# Editing a nanobody against the flagellar chaperone FliS

The target is the flagellar secretion chaperone FliS from Desulfitobacteriaceae.

Target sequence: MIAKQYKEAYLESTVFTSSPEKLTLLLYSHLVILIRQAQAGLEEKDLKKSHINIIKAKKLIINFENTLDQTYKIAADLLAMYEYMYRRLTEANLKKDWDILEEILSHARVLRDTWALAAKISKGQNNQLGS

Starting nanobody, numbered sequentially along the chain: QVQLQESGGGLVQAGGSLRLSCAASGRTRGINVMGWFRQAPGKEREFVAAVVLLSGNTYYADSVKGRFTISRDNAKNTVFLQMNSLKPEDTAVYYCAGTQDPLLVRLVEAYSYWGKGTQVTVSS

Predicted structure:
């Protein structure tokens, strides 16, 4: 029952993006890395490193927005989150604020982990679902 | 640390109404979705309603659509559940819950923060 609920939520979630499932997981994982590298830049007092990685993270978020099919209700929820993350990353860059980066890193990790979990559940039930 | 505090539960006759409130306090910036779950004795906790805080979109269990309305107060980190046309089968402990996950809003396992619950009893 729990796996069925995860599968239903995962299927609903995946119809709103045009990116292949594996690519989407890779891109969320990359977003996590970029934000962590921006934090590392601040810890090392290397503001150029922090800036560059924040810019790359913001560009990746724009790509996520561009792959949404906004006719689906759940895509609007993701768009709002992506827009929030973009704004906070801009603020973190202006203020050189490690705590804002930690907040956005937490959001990126949730997205990655949720996508990874749903993909595993889908694979475990692969070709036998229709029978 | 996030704390969720429910209020507004009680005893009501069938056909009546109640309004539940849930106030979130502490480090609430990580909460993207607030929702309500309920648990009747001997049953599993089930989804009732949720609101995605950034978008304002709402989600409802089929059993409550048209009768229950979830809403939020942007200024106070508070969500409300207006429960109309109450039935005896709505009797349960109602829990406020919060999650960072915007994708799995109906799934109890996705919620990380929970209130203590408030009893709603609907008499015949």

All structures and outcomes here come from computed models of the complex, and none is measured.

## Variant 1: G30T, V52H and P102L

In the binder, Val52 of CDR2 rests against target Asp77, Pro102 of CDR3 lies against target Met81 and Leu111, and Gly30 of CDR1 has no consistent partner.

The calculation disfavors this variant, so the starting design remains the current lead. No reliable binding pose emerges. Larger side chains at 52 and 102 may fit poorly, but the edits cannot be judged separately.

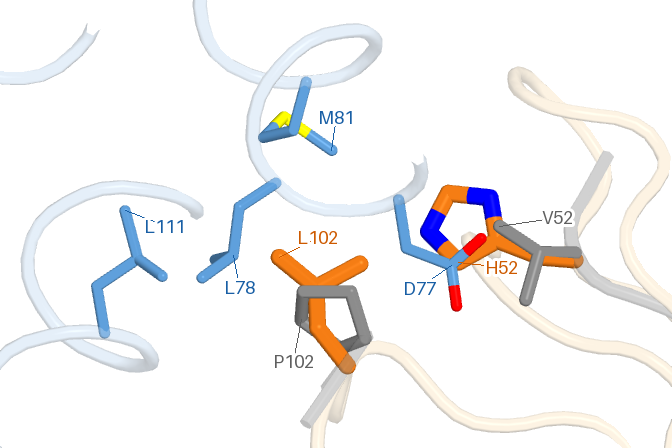
P102L and V52H, with old side chains in gray, new ones in orange, and target Asp77, Leu78, Met81 and Leu111 in blue. The close-ups each come from a single predicted structure, whose polar contacts are dashed; the text goes by what most predictions agree on, which may be fewer bonds.

## Variant 2: S55R, Q100Y and L104F

Binder Ser55 in CDR2 hydrogen-bonds to target Asp77. In CDR3, Gln100 hydrogen-bonds to target Ser106 and His107, while Leu104 touches target Ala9 and Thr114.

This variant is expected to be a far weaker binder, and the model cannot place it with confidence. Every replacement adds bulk and two remove hydrogen-bonding side chains, so crowding and lost bonds are both plausible causes.

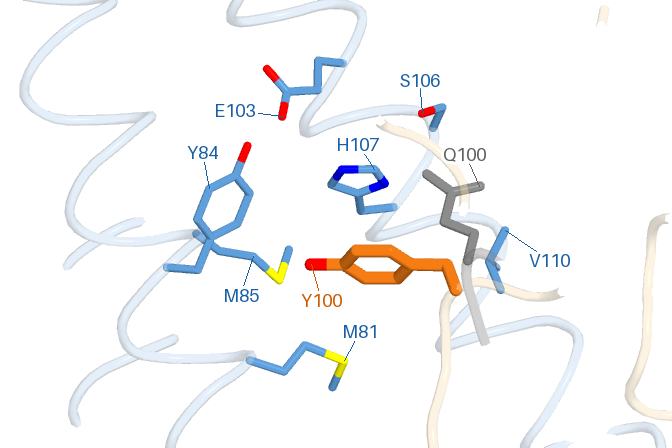
Q100Y among target residues including Glu103, Ser106, His107 and Val110.

## Variant 3: L103N

Leu103, in the binder's CDR3, nestles among target Phe16, Ile74, Leu78, Thr114 and Trp115.

Asparagine here is expected to hurt badly, and it leaves no trustworthy pose. The two side chains are similar in size, which points to polarity as the problem. Burying an amide means stripping away its water, and this largely hydrophobic pocket probably offers little in return.

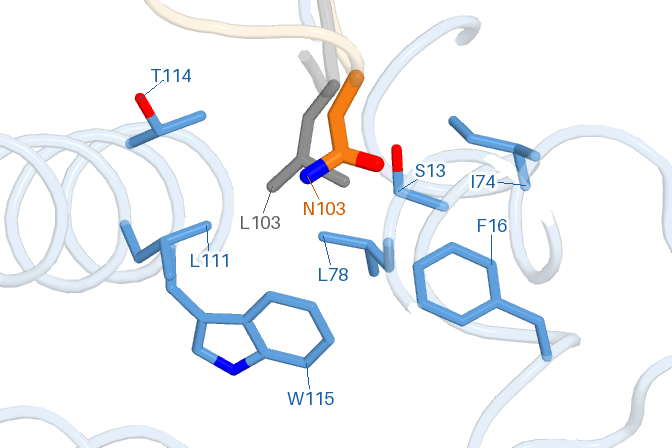
L103N overlaid on the lead's pose, with target Phe16, Ile74, Leu78, Leu111 and Trp115.

## Variant 4: Y59R

Binder Tyr59 in CDR2 leans on target Lys73 and Asp77 and hydrogen-bonds to the latter.

The variant is far inferior by the score, with no dependable pose to inspect. Arginine could in principle pair with the aspartate, but it would also bring positive charge near the lysine. The tyrosine's neutral ring and hydroxyl probably suit this mixed patch better.

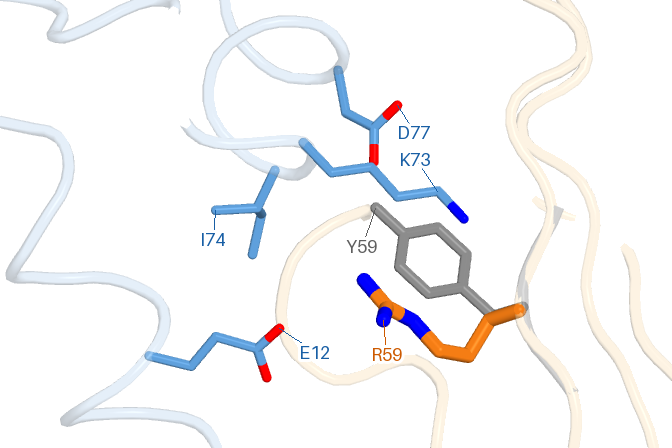
Y59R overlaid on the lead's pose, beside target Glu12, Lys73, Ile74 and Asp77.

## Variant 5: N57D, Y59D and E109H

Binder Asn57 in CDR2 hydrogen-bonds to target Asp77 and the backbone of target Lys73, the same residues that binder Tyr59 contacts. Glu109 in CDR3 only grazes target Ile2 and Tyr6.

The combination is strongly disfavored, and its placement is uncertain. A likely reason is that two neutral hydrogen-bond donors become negative charges beside the target's own negative Asp77.

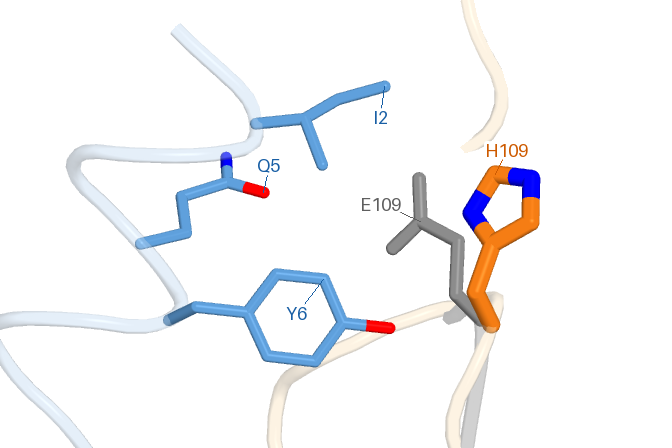
E109H overlaid on the lead's pose, near target Ile2, Gln5 and Tyr6.

## Variant 6: P102M

Binder Pro102, which contacts target Met81 and Leu111, now changes alone.

The variant is expected to be a much stronger binder and becomes the current lead. Met102 lies against target Asp77 and Met81. Its flexible, nonpolar side chain may mold to the helix surface, though the contacts alone do not explain so large a gain.

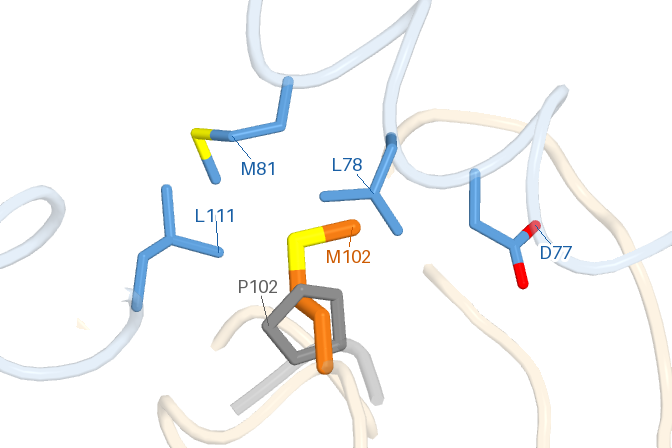
P102M with target Asp77, Leu78, Met81 and Leu111.

## Variant 7: L54I, L104Y and E109S

In the current lead, Leu54 of CDR2 covers target Ala80, Met81 and Tyr84. Binder Leu104 meets target Tyr10 and Thr114, and binder Glu109 brushes target Tyr6.

These edits are expected to hurt greatly, and no convincing complex is modelled. Either leucine site could be sensitive to shape. Variant 2 also puts an aromatic ring at 104 and fares badly, but neither variant isolates that change.

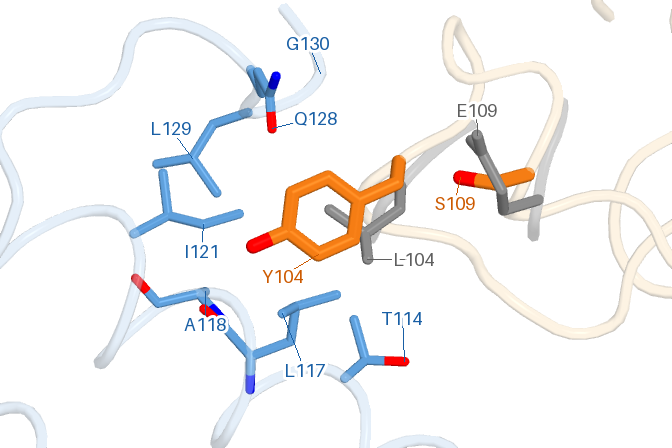
L104Y and E109S with target residues including Thr114, Leu117, Ala118 and Ile121.

## Variant 8: N57Y, R106Q and L107Q

Binder Asn57 holds its hydrogen bonds to target Lys73 and Asp77. In CDR3, Arg106 forms a salt bridge with target Glu12, and Leu107 sits against target Tyr6, Ala9 and Tyr10.

By the score, the result is far inferior to the current lead, and its pose is unresolved. Disrupted bonding at 57 or lost hydrophobic contact at 107 could be responsible, and the salt bridge's share is unknown.

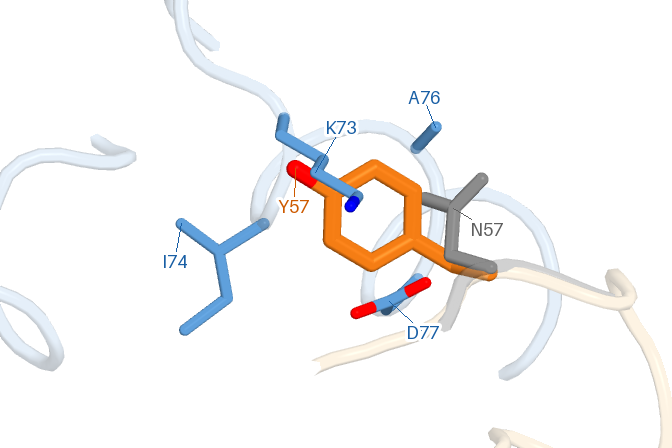
N57Y overlaid on the lead's pose, with target Lys73, Ile74, Ala76 and Asp77.

## Variant 9: V52N, D101S and M102P

Binder Val52 touches target Asp77, and Asp101 in CDR3 hydrogen-bonds to target Thr114. Binder Met102, against target Asp77 and Met81, returns to proline.

The calculation favors this variant. It becomes the current lead, differing from the start only by V52N and D101S.

Asn52 stays against target Asp77, Ser101 contacts target Val110 and Thr114, and Pro102 meets target Asp77, Leu78 and Met81. Binder Leu103 gains target Leu111, while binder Leu54 loses target Tyr84. A small, uncharged residue at 101 may let CDR3 settle onto this hydrophobic surface, or asparagine may better suit the polar surroundings of 52. The pair outperforms P102M, but neither edit can take sole credit.

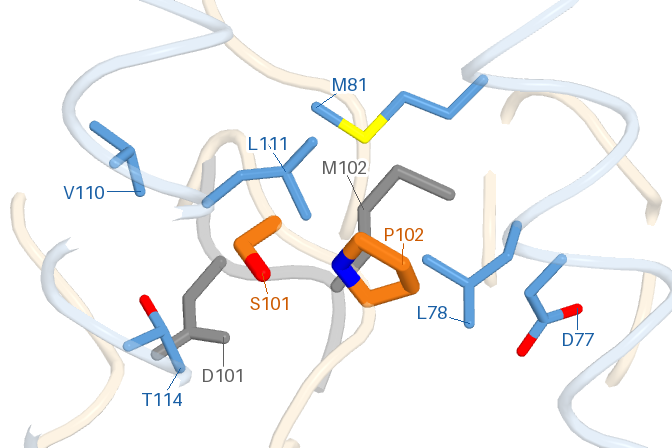
M102P and D101S with target Asp77, Leu78, Met81, Val110, Leu111 and Thr114.

## Variant 10: S101H

The binder's new Ser101, next to target Val110 and Thr114, becomes histidine.

A much weaker binder is expected. His101 keeps both contacts, reaches target Met81 and hydrogen-bonds to target Thr114, but binder Gln100 loses its hydrogen bond to target His107. The ring may fit only by displacing the loop, so added contacts at one residue need not improve the whole interface.

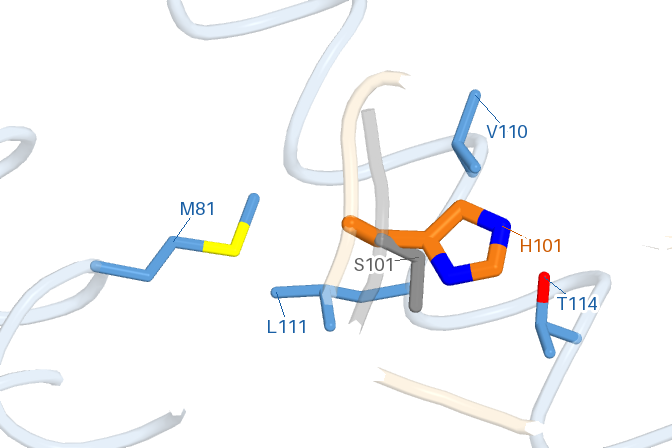
S101H with target Met81, Val110, Leu111 and Thr114.

## Variant 11: R29K, T99L and S101M

Arg29 in the binder's CDR1 hydrogen-bonds to target Tyr84, touches target Glu103 and lies near the like charge of target Arg88. In CDR3, Thr99 skims target Val110, and Ser101 contacts target Val110 and Thr114.

The calculation heavily disfavors the set. Lys29 keeps only the unfavorable charge pairing, and Leu99 finds no stable partner. Met101 spreads over target Met81, His107, Val110 and Leu111. Around it, binder Asn32 trades its hydrogen bond to target His107 for contact with target Met81, while binder Gln100 and Pro102 lose their packing against target Ser106 and Met81, respectively. Bulk at 101 may again unsettle its neighbors, although the other edits could contribute.

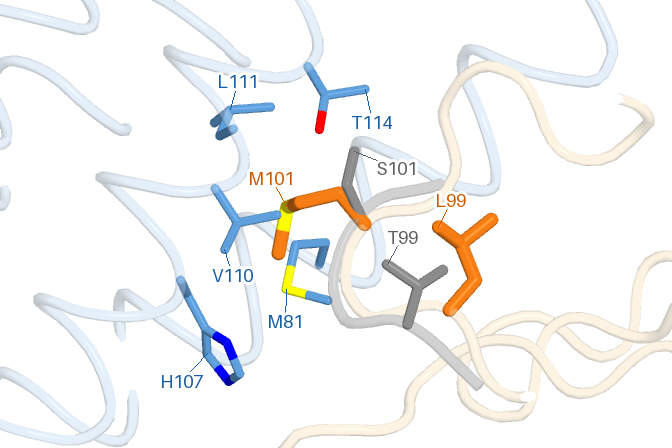
S101M and T99L with target Met81, His107, Val110, Leu111 and Thr114.

## Variant 12: R27G, S55G and N57D

Binder Arg27 in CDR1 makes no lasting target contact. Binder Ser55 and Asn57 both hydrogen-bond to target Asp77, and Asn57 also bonds to the backbone of target Lys73.

This variant is far inferior by the score. Those hydrogen bonds vanish: Gly55 hardly reaches target Asp77, and Asp57 sets a negative charge beside it. Binder Leu103 also loses target Leu111. As in variant 5, replacing donors with acid near the target's aspartate is the probable cost.

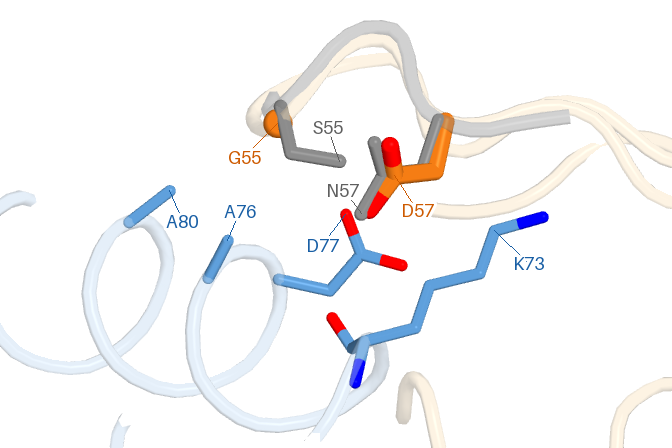
N57D and S55G with target Lys73, Ala76, Asp77 and Ala80.

## Variant 13: R29Y

Binder Arg29, which contacts target Tyr84 and Glu103 close to target Arg88, becomes tyrosine.

The calculation finds little difference, and the current lead keeps its arginine. Tyr29 retains contact with target Glu103, while binder Ser101 loses its packing against target Thr114. Relief from charge repulsion may roughly offset the lost hydrogen bond to target Tyr84.

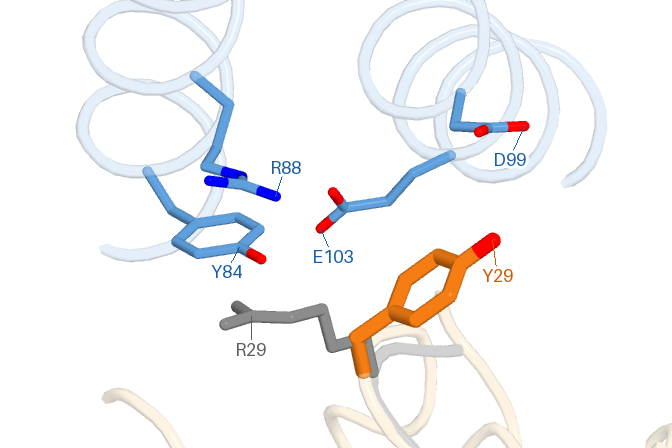
R29Y with target Tyr84, Arg88, Asp99 and Glu103.

## Variant 14: S101W

Binder Ser101, still against target Val110 and Thr114, is replaced by tryptophan.

The edit is expected to hurt severely, and no credible pose is found. Together with the histidine and methionine results, this suggests that position 101 has little room for a large side chain.

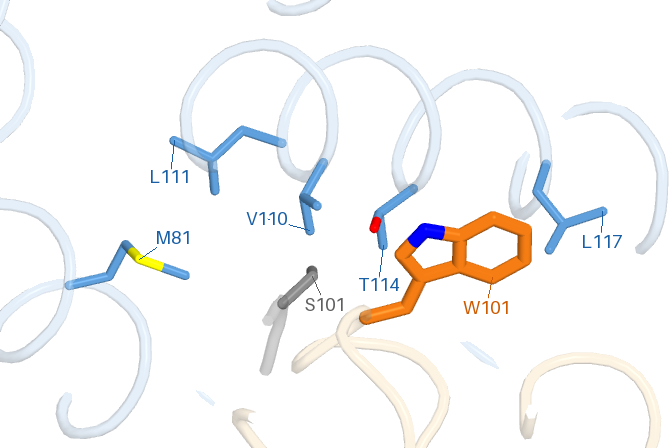
S101W with target Met81, Val110, Leu111, Thr114 and Leu117.

## Variant 15: G30L, N32I and R106G

In the binder's CDR1, Gly30 lightly touches target His107 and Asn32 hydrogen-bonds to it. Binder Arg106 has its salt bridge to target Glu12.

The variant is expected to be a stronger binder and becomes the current lead. Ile32 fits against target Met81 and His107, Leu30 just reaches target Glu103, Ser106 and His107, and Gly106 has no regular partner. Binder Arg29 and Gln100 gain backbone hydrogen bonds to target His107, and binder Leu54 regains target Tyr84. Hydrophobic packing at 32 may seat the loops better, though no edit is isolated. The salt bridge appears dispensable in this combination.

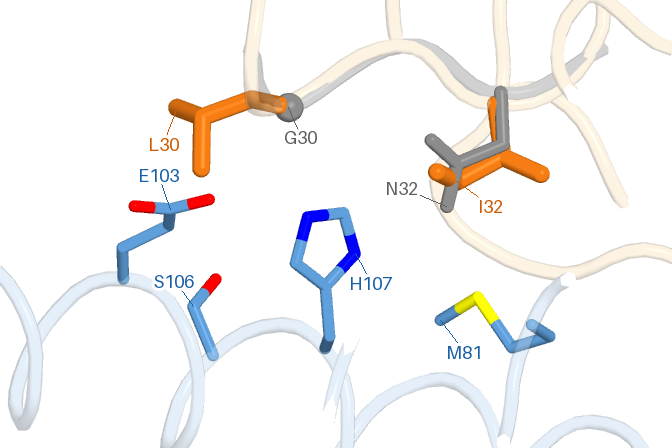
N32I and G30L with target Met81, Glu103, Ser106 and His107.

## The resulting design

Variant 15 is the best design overall and is predicted to bind far more strongly than the start. It carries G30L, N32I, V52N, D101S and R106G.

Final sequence: QVQLQESGGGLVQAGGSLRLSCAASGRTRLIIVMGWFRQAPGKEREFVAAVNLLSGNTYYADSVKGRFTISRDNAKNTVFLQMNSLKPEDTAVYYCAGTQSPLLVGLVEAYSYWGKGTQVTVSS

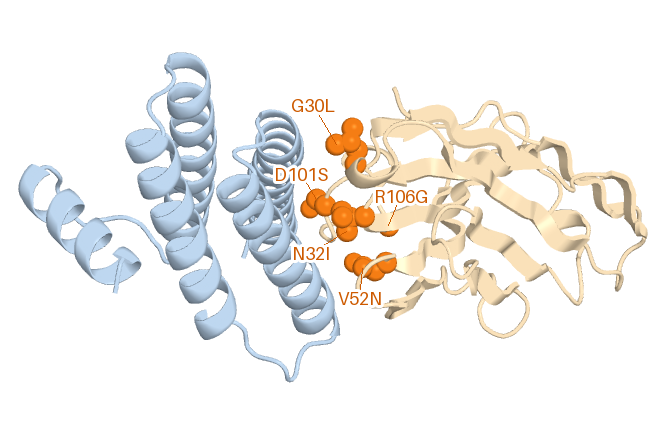
The final complex, with the target in pale blue, the binder in pale orange and side chains that differ from the start as orange spheres.

## What FliS wants from a binder

The predictions favor a hydrophobic CDR3 anchor, with binder Leu103 among target Ile74, Leu78, Leu111 and Trp115. Beside it, proline or methionine suits position 102, a small neutral serine suits 101, and Gln100 hydrogen-bonds to target Ser106 and His107. The best design extends the nonpolar contact with binder Ile32 and Leu54 around target Met81, and binder Leu104 on target Leu117 and Ala118.

In CDR2, the models favor neutral hydrogen-bond donors around target Asp77, supplied by binder Ser55, Asn57 and Tyr59. Binder position 29 is more forgiving, accepting arginine or tyrosine.

Single edits give the clearest predicted warnings: avoid polar asparagine at 103, arginine at 59 and bulky rings at 101. Acids at 57 or 59 and aromatics at 104 also look unfavorable, though that evidence comes only from combined edits.